# Designing a minibinder against a PIN-family toxin component

The target is a putative toxin-antitoxin system toxin component of the PIN family.

Target sequence: MIRAVIDTNIIISGLFWRGLPKQVFEAVIEGRFVALTSQALLDELYDALNQNKFAANFAAIEMTADRFMNRYGTIVEQVESSEVPFDVIRDPKDRAVLGCAIGGNADCIVSGDKDLLVLKSYEGIPILTAAQFLQRLEET

Starting binder, the first parent: DFSKLSKEEKRFLSKELFKLYNIALEAYQILKKEGGDDEKTKRKKKMFQKKASSFLDLIFEIMSN

Nobody has measured binding here; every structure and every effect described below is the output of a structure prediction model.

## The greasy face of the two binder helices

**Estimate whether p.Leu25Thr, p.Leu56Gly and p.Phe60Ala, made together, improve, impair or maintain binding.**

Prediction: likely impair, and by a large margin, so the parent stays as it is. In the parent, Leu25 on helix 1 packs against the target's Ile61. On helix 2, Leu56 packs against the target's Met63, and Phe60 against its Phe68, Arg71, Tyr72 and Ile75. The changed design has no reliable predicted pose, so its new contacts cannot be read. A plausible reason is that all three changes remove greasy surface, but their shares cannot be separated.

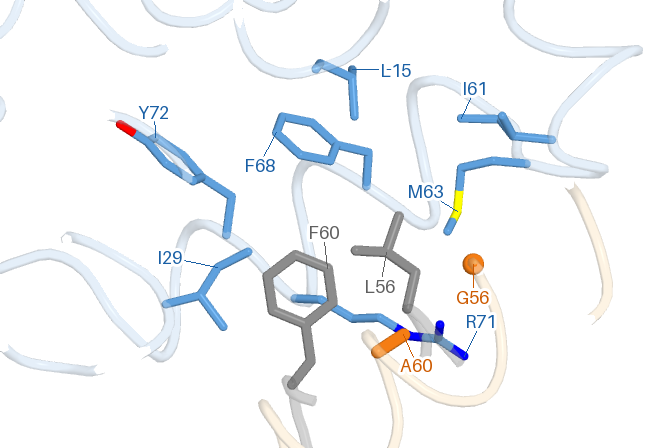
Close-up of p.Phe60Ala and p.Leu56Gly, old side chains gray and new ones orange, with the target's Leu15, Ile29, Ile61, Met63, Phe68, Arg71 and Tyr72 in blue. Here and below, any dashes link polar atoms that lie close in one sampled model; the text follows the consensus of the predictions, so the two can differ.

**Does binding survive p.Leu25Met, p.Phe60Leu and p.Met63Gly intact?**

Prediction: no, it weakens greatly, and the parent is kept. Met25 still packs on the target's Ile61 and adds its Phe16. Leu60 keeps Phe68 and Arg71 but gives up Tyr72 and Ile75. Near the end of helix 2, Met63 had packed on the target's Glu30; Gly63 makes only marginal contact with Ile29 and Ile75. Glycine has no side chain to pack with, which may contribute, though the trio cannot be untangled.

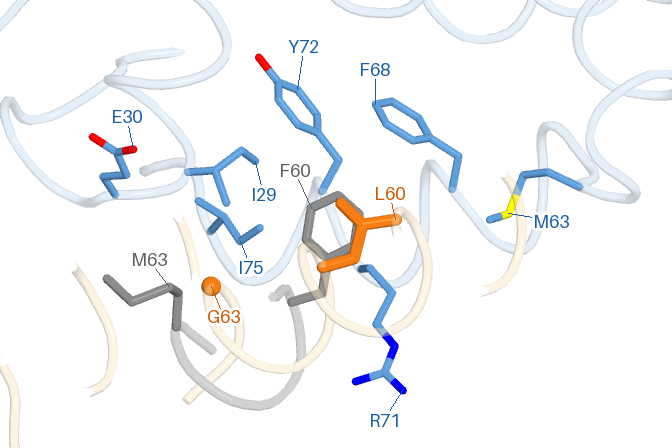
Close-up of p.Phe60Leu and p.Met63Gly with the target's Ile29, Glu30, Met63, Phe68, Arg71, Tyr72 and Ile75.

**What is the net effect on binding when the parent takes p.Phe18Gln, p.Glu26Ile and p.Asp57Asn?**

Prediction: a large net loss, so none of the three is carried forward. Phe18, on helix 1, packs on the target's Lys22, Phe25, Glu26 and Ile29; Gln18 keeps only the last two. Glu26 sits at the edge near the target's Arg18, and Ile26 finds no steady partner. On helix 2, Asp57 forms salt bridges with the target's Arg67 and Arg71, and Asn57 merely grazes them. Asparagine carries no charge, so losing those bridges is one likely cost among several.

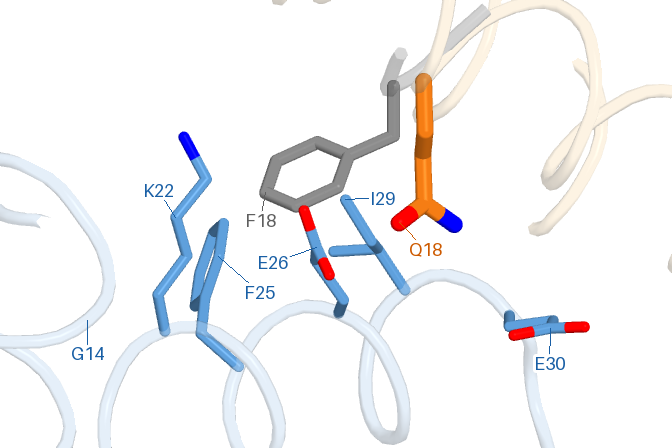
Close-up of p.Phe18Gln with the target's Gly14, Lys22, Phe25, Glu26, Ile29 and Glu30.

## Around the target's Ile29 to Gly31

**Were the binder to carry p.Ser14Ile, p.Asp57Glu and p.Met63Arg, how would it fare against the target relative to the parent?**

Prediction: likely better, a plain gain, and all three changes pass into the new parent. On helix 1, Ser14 only grazes the target's Ile29 and Glu30, while Ile14 packs on both. Glu57 keeps the salt bridges with the target's Arg67 and Arg71 and also packs on its Met63. Arg63 trades packing on the target's Glu30 for a side-chain hydrogen bond to the backbone of Ile29 and packing on Ile75. The binder's unchanged Glu61 gains a salt bridge with the target's Arg71. More greasy contact at 14 may help, but no single change can claim the gain.

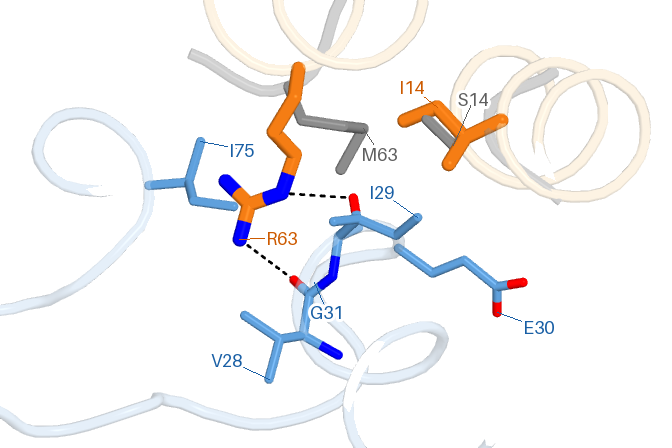
Close-up of p.Met63Arg and p.Ser14Ile with the target's Val28, Ile29, Glu30, Gly31 and Ile75.

**Would the p.Phe60Leu design be a stronger or a weaker candidate for binding the target?**

Prediction: neither; it seems equivalent, and the parent keeps Phe60. The phenylalanine packs on the target's Phe68, Arg71 and Ile75. Leu60 holds on to Arg71, picks up Ile29 and loses the other two. Leucine is smaller but still greasy, which probably explains why the swap is tolerated. Since this change is tested alone, it also hints that the earlier trio containing it failed mainly for other reasons, although the parent has changed since then.

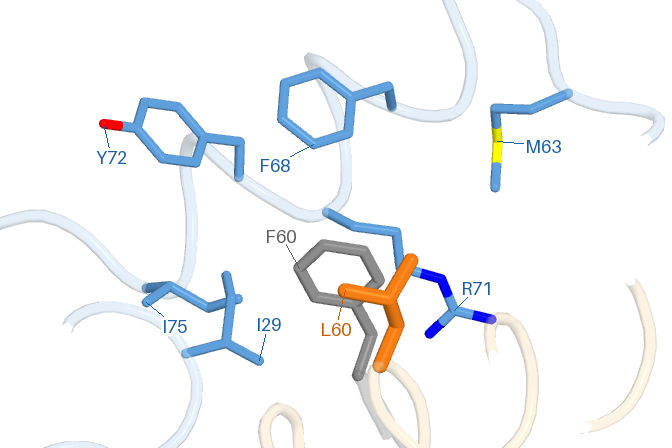
Close-up of p.Phe60Leu with the target's Ile29, Met63, Phe68, Arg71, Tyr72 and Ile75.

**Does p.Arg11Gln leave the binding affinity of the binder intact?**

Prediction: yes, affinity is about the same, and the parent keeps Arg11. This helix 1 side chain hydrogen-bonds to the backbone of the target's Glu30 and Gly31 and packs on Glu30. Gln11 retains both hydrogen bonds and loses the packing, while the binder's Lys15 now packs on Glu30. Glutamine is polar enough to keep the bonds without a charge, a likely reason for the even result.

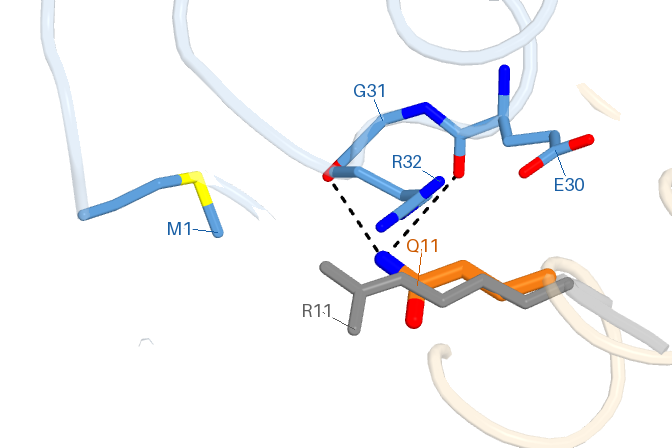
Close-up of p.Arg11Gln with the target's Met1, Glu30, Gly31 and Arg32.

## Along both helices, from the target's Arg18 to Thr74

**Estimate whether p.Ser53Asp, p.Phe60His and p.Ser64Thr improve, impair or maintain binding.**

Prediction: likely impair, by a large margin, and the parent is unchanged. All three sit on helix 2. Ser53 hydrogen-bonds to the backbone of the target's Glu62 and packs on that residue, Phe60 packs on Phe68, Arg71 and Ile75, and Ser64 hydrogen-bonds to Thr74. The model offers no trustworthy pose for the changed design. One possible cost is Asp53, which would bring a negative charge close to the target's negative Glu62, but the trio does not isolate it.

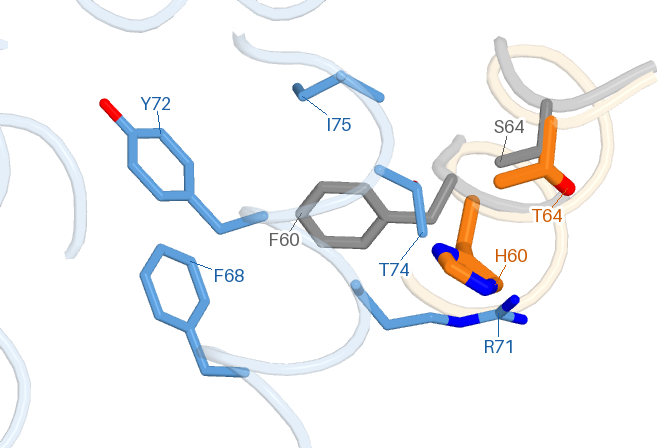
Close-up of p.Phe60His and p.Ser64Thr, with the variant laid onto the earlier design's pose, and the target's Phe68, Arg71, Tyr72, Thr74 and Ile75.

**Does binding survive p.Glu26Thr intact?**

Prediction: yes, about intact, though with no gain, so Glu26 stays in the parent. In the current parent this helix 1 residue forms a salt bridge with the target's Arg18. Thr26 has no charge and only grazes that arginine. The salt bridge between the binder's Glu61 and the target's Arg71 also disappears, while Lys15 gains packing on Glu30. The bridge to Arg18 therefore looks dispensable.

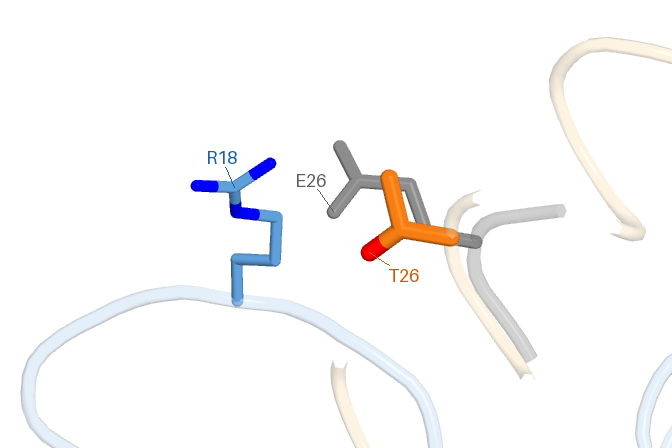
Close-up of p.Glu26Thr with the target's Arg18.

**What is the net effect on binding when the parent is altered to carry p.Ile14Leu, p.Phe18Trp and p.Phe60Gly?**

Prediction: a large net loss; nothing is carried forward. On helix 1, Leu14 still packs on the target's Ile29 and Glu30, and Trp18 still packs on Lys22, Phe25, Glu26 and Ile29. The visible damage is on helix 2, where Gly60 has only a faint contact with Arg71 in place of packing on Phe68, Arg71 and Ile75. Losing the side chain at 60 is the likeliest reason, though the other two changes are not cleared.

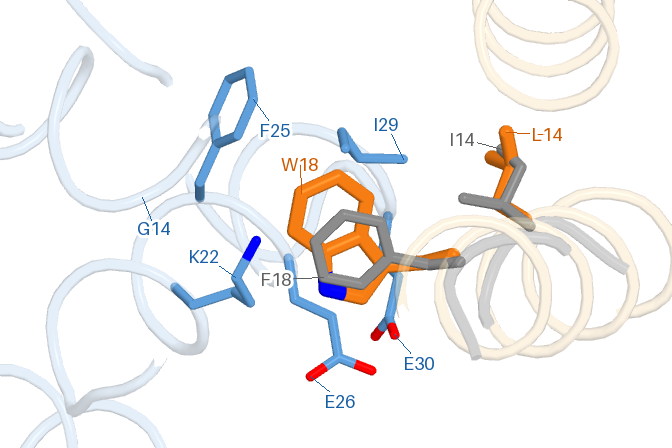
Close-up of p.Phe18Trp and p.Ile14Leu with the target's Gly14, Lys22, Phe25, Glu26, Ile29 and Glu30.

**Were the binder to carry p.Tyr21Met, p.Glu61Asp and p.Arg63Tyr, how would it fare against the target relative to the parent?**

Prediction: likely far worse, and the parent stands. Tyr21, on helix 1, hydrogen-bonds to the backbone of the target's Leu15 and packs on Ile61. On helix 2, Glu61 bridges to Arg71, and Arg63 hydrogen-bonds to the backbone of Ile29 and packs on Ile75. No dependable pose emerges for the new design, so the contacts cannot say which change does the harm. Methionine's lack of a hydroxyl to replace tyrosine's may be part of it.

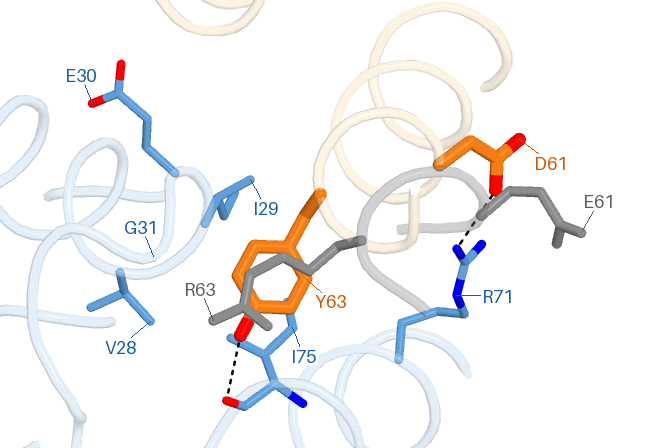
Close-up of p.Arg63Tyr and p.Glu61Asp with the target's Val28, Ile29, Glu30, Gly31, Arg71 and Ile75.

## Around the target's Ile61 to Met63

**Would the p.Leu56Phe design be a stronger or a weaker candidate for binding the target?**

Prediction: stronger, it seems, by a plain margin, and Phe56 joins the parent. Leu56, in the middle of helix 2, packs only on the target's Met63. Phe56 packs on Leu15, Phe25, Ile61, Met63 and Phe68. The larger aromatic ring probably suits this greasy area better, and because the change is made alone, the predicted gain belongs to it.

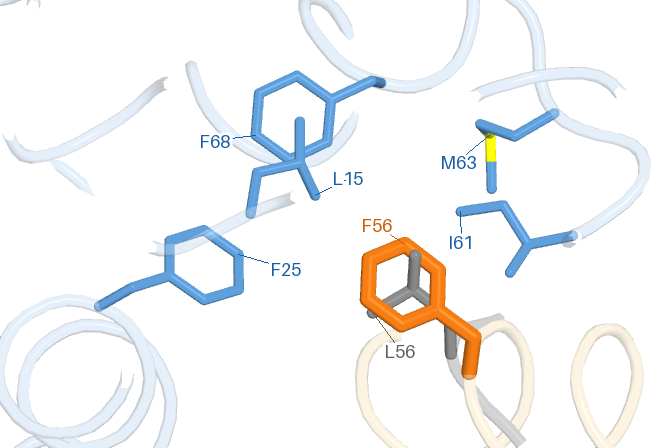
Close-up of p.Leu56Phe with the target's Leu15, Phe25, Ile61, Met63 and Phe68.

**Does the trio p.Arg11Tyr, p.Phe18Tyr and p.Phe60Val leave the binding affinity of the binder intact?**

Prediction: no, affinity drops sharply, and the parent is retained. Tyr11 packs on the target's Glu30 and Arg32 but loses the hydrogen bonds to the backbone of Glu30 and Gly31. Tyr18 keeps Glu26 and gains Lys22, yet loses Phe25, Ile29 and Glu30. Val60 packs only on Arg71, where Phe60 also reached Ile29, Phe68 and Ile75. Reduced greasy contact at 18 and 60 is a reasonable explanation, without a way to divide the blame.

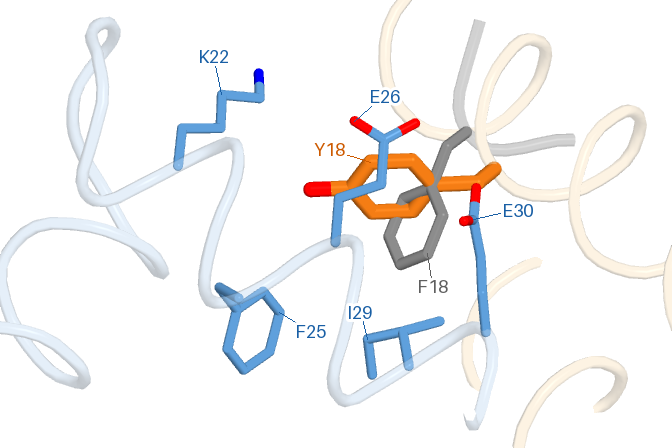
Close-up of p.Phe18Tyr with the target's Lys22, Phe25, Glu26, Ile29 and Glu30.

**Estimate whether p.Leu25Lys, p.Ser53Lys and p.Glu57His improve, impair or maintain binding.**

Prediction: likely impair, again heavily, so the parent does not change. Leu25 packs on the target's Ile61, whereas Lys25 only brushes Leu15 and Phe16. Lys53 gains a salt bridge with Glu62 but loses the hydrogen bond to the backbone of Ile61. His57 packs on Met63 and hydrogen-bonds to Arg71, in place of salt bridges with Arg67 and Arg71. A charged lysine suits the greasy spot at 25 poorly, one probable cost; the new bridge at 53 evidently does not rescue the set.

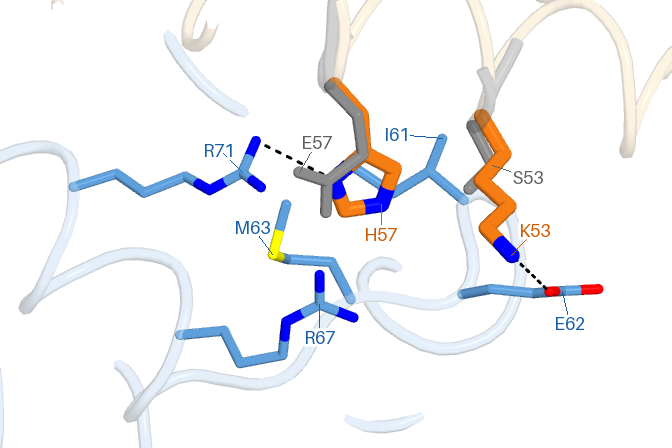
Close-up of p.Glu57His and p.Ser53Lys with the target's Ile61, Glu62, Met63, Arg67 and Arg71.

## The helix 1 edge and the target's Arg71 side

**Does binding survive p.Arg11Gln, p.Tyr21Phe and p.Leu58Ile intact?**

Prediction: no, it weakens plainly, and the parent is kept. Gln11 keeps its hydrogen bond to the backbone of the target's Glu30 but loses the one to Gly31 and the packing on Glu30. Phe21 packs on Ile61 just as Tyr21 does. Residue 58, on helix 2, has no steady target contact before or after. The contacts do not settle the cause, particularly as p.Arg11Gln alone was predicted to be neutral in an earlier parent.

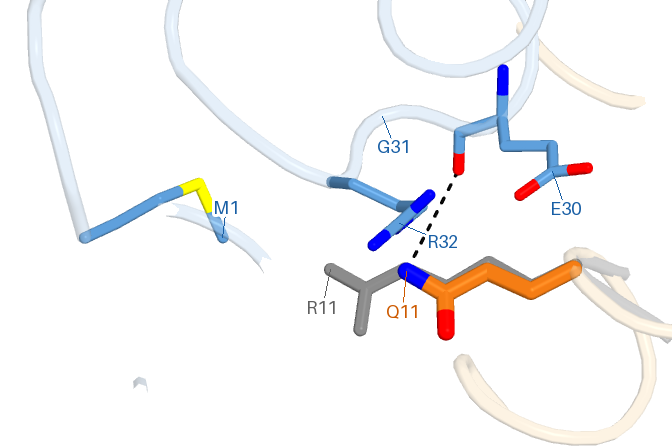
Close-up of p.Arg11Gln with the target's Met1, Glu30, Gly31 and Arg32.

**What is the net effect on binding when the parent is altered to carry p.Lys15Arg?**

Prediction: no net effect to speak of, and Lys15 remains. This helix 1 side chain packs on the target's Glu30, and Arg15 does the same while lying close to the like-charged Arg32. Both side chains are long and positive, which probably accounts for the match.

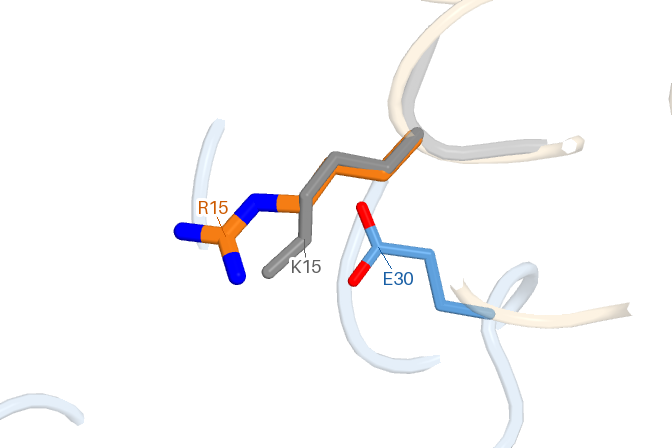
Close-up of p.Lys15Arg with the target's Glu30.

**Were the binder to carry p.Phe60Tyr, how would it fare against the target relative to the parent?**

Prediction: likely far worse, so Phe60 stays. Phe60 packs on the target's Ile29, Phe68, Arg71 and Ile75; Tyr60 keeps only Arg71 and Ile75. Tyr21 gains a hydrogen bond to the backbone of Leu15, which does not compensate. The two side chains differ only by a hydroxyl, so added polarity in a greasy spot is the probable cause.

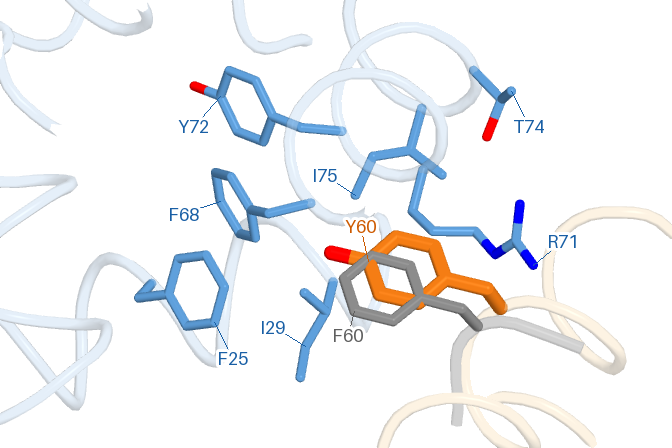
Close-up of p.Phe60Tyr with the target's Phe25, Ile29, Phe68, Arg71, Tyr72, Thr74 and Ile75.

**Would a design with p.Phe60Leu, p.Glu61Asp and p.Ser64Thr be a stronger or a weaker candidate for binding the target?**

Prediction: stronger, it seems, by a plain margin, and all three changes enter the parent. Leu60 packs on the target's Ile29 and Arg71, and its own backbone hydrogen-bonds to Arg71. Asp61 preserves the salt bridge with Arg71. Thr64 replaces a faint contact with Thr74 by a hydrogen bond to Arg71 and packing on Ile75. Threonine's extra methyl group may help with that packing. As p.Phe60Leu alone looked neutral earlier, the gain may depend on its companions, but the trio does not prove it.

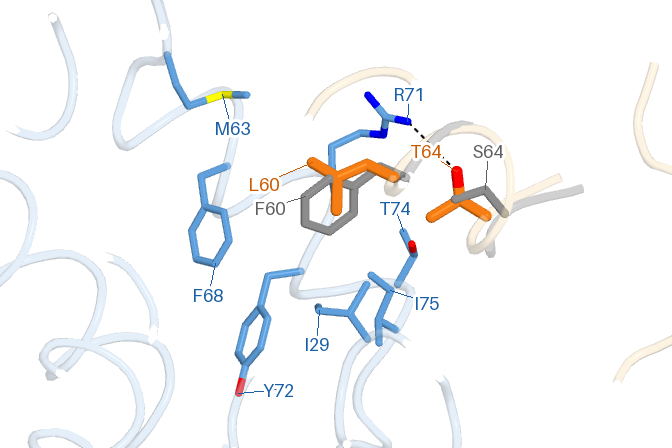
Close-up of p.Phe60Leu and p.Ser64Thr with the target's Ile29, Met63, Phe68, Arg71, Tyr72, Thr74 and Ile75.

**Does p.Ala52Arg leave the binding affinity of the binder intact?**

Prediction: no, affinity drops plainly, and Ala52 is kept. This small helix 2 residue only grazes the target's Ile61, and Arg52 packs on it. Elsewhere, Phe18 loses Phe25, Tyr28 loses Ala60 and Gln49 loses Glu62. A bulky charged side chain probably fits poorly beside greasy Ile61, even with the added contact.

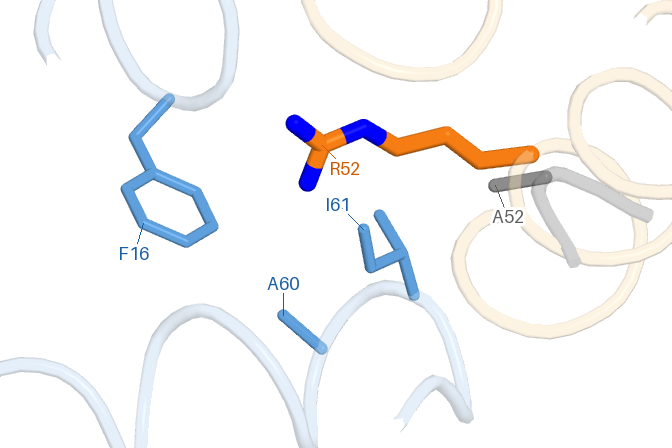
Close-up of p.Ala52Arg with the target's Phe16, Ala60 and Ile61.

## The final design and what this target wants

The best design is the last parent, carrying Ile14, Phe56, Glu57, Leu60, Asp61, Arg63 and Thr64. It is predicted to bind far better than the starting binder.

Final binder: DFSKLSKEEKRFLIKELFKLYNIALEAYQILKKEGGDDEKTKRKKKMFQKKASSFFELILDIRTN

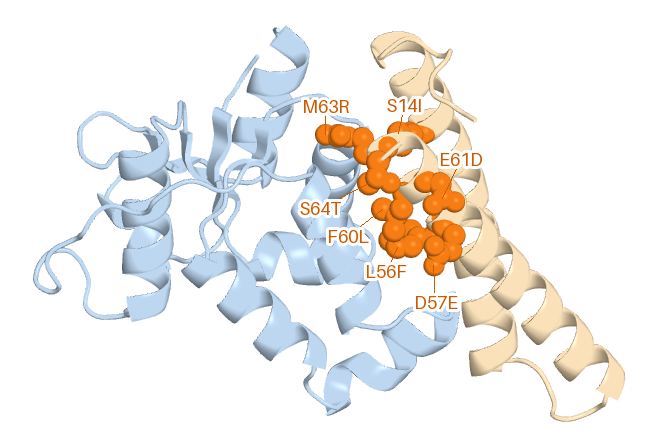
The whole final complex, target pale blue and binder pale orange, with the side chains that differ from the start shown as orange spheres.

The predictions favor a greasy center. Position 56 has the clearest lesson: phenylalanine beats leucine there. Position 60 accepts phenylalanine or leucine but not tyrosine, and alanine, glycine, valine and histidine appear only in failing sets. Phe18 and Leu25 are best left alone, since every set that replaces either one fails, though neither was tested singly.

Around that center, the predictions favor matched charge and polarity. A negative side chain at 57 and at 61 faces the target's Arg71, with 57 also reaching Arg67. Arg63 reaches the backbone of Ile29, and Thr64 reaches Arg71 and Ile75; both arrived in winning sets, so their separate worth is unproven. Position 11 should keep a side chain that can hydrogen-bond to the backbone of Glu30, while 15 needs only a long positive one.

What to avoid, on these predictions, is polarity at 60, bulk with charge at 52, and the loss of side chains along the greasy face. Position 26 is more forgiving, as its salt bridge can go at little predicted cost. An added contact is no guarantee either: Arg52 and Lys53 both gained one in designs that were predicted to bind worse.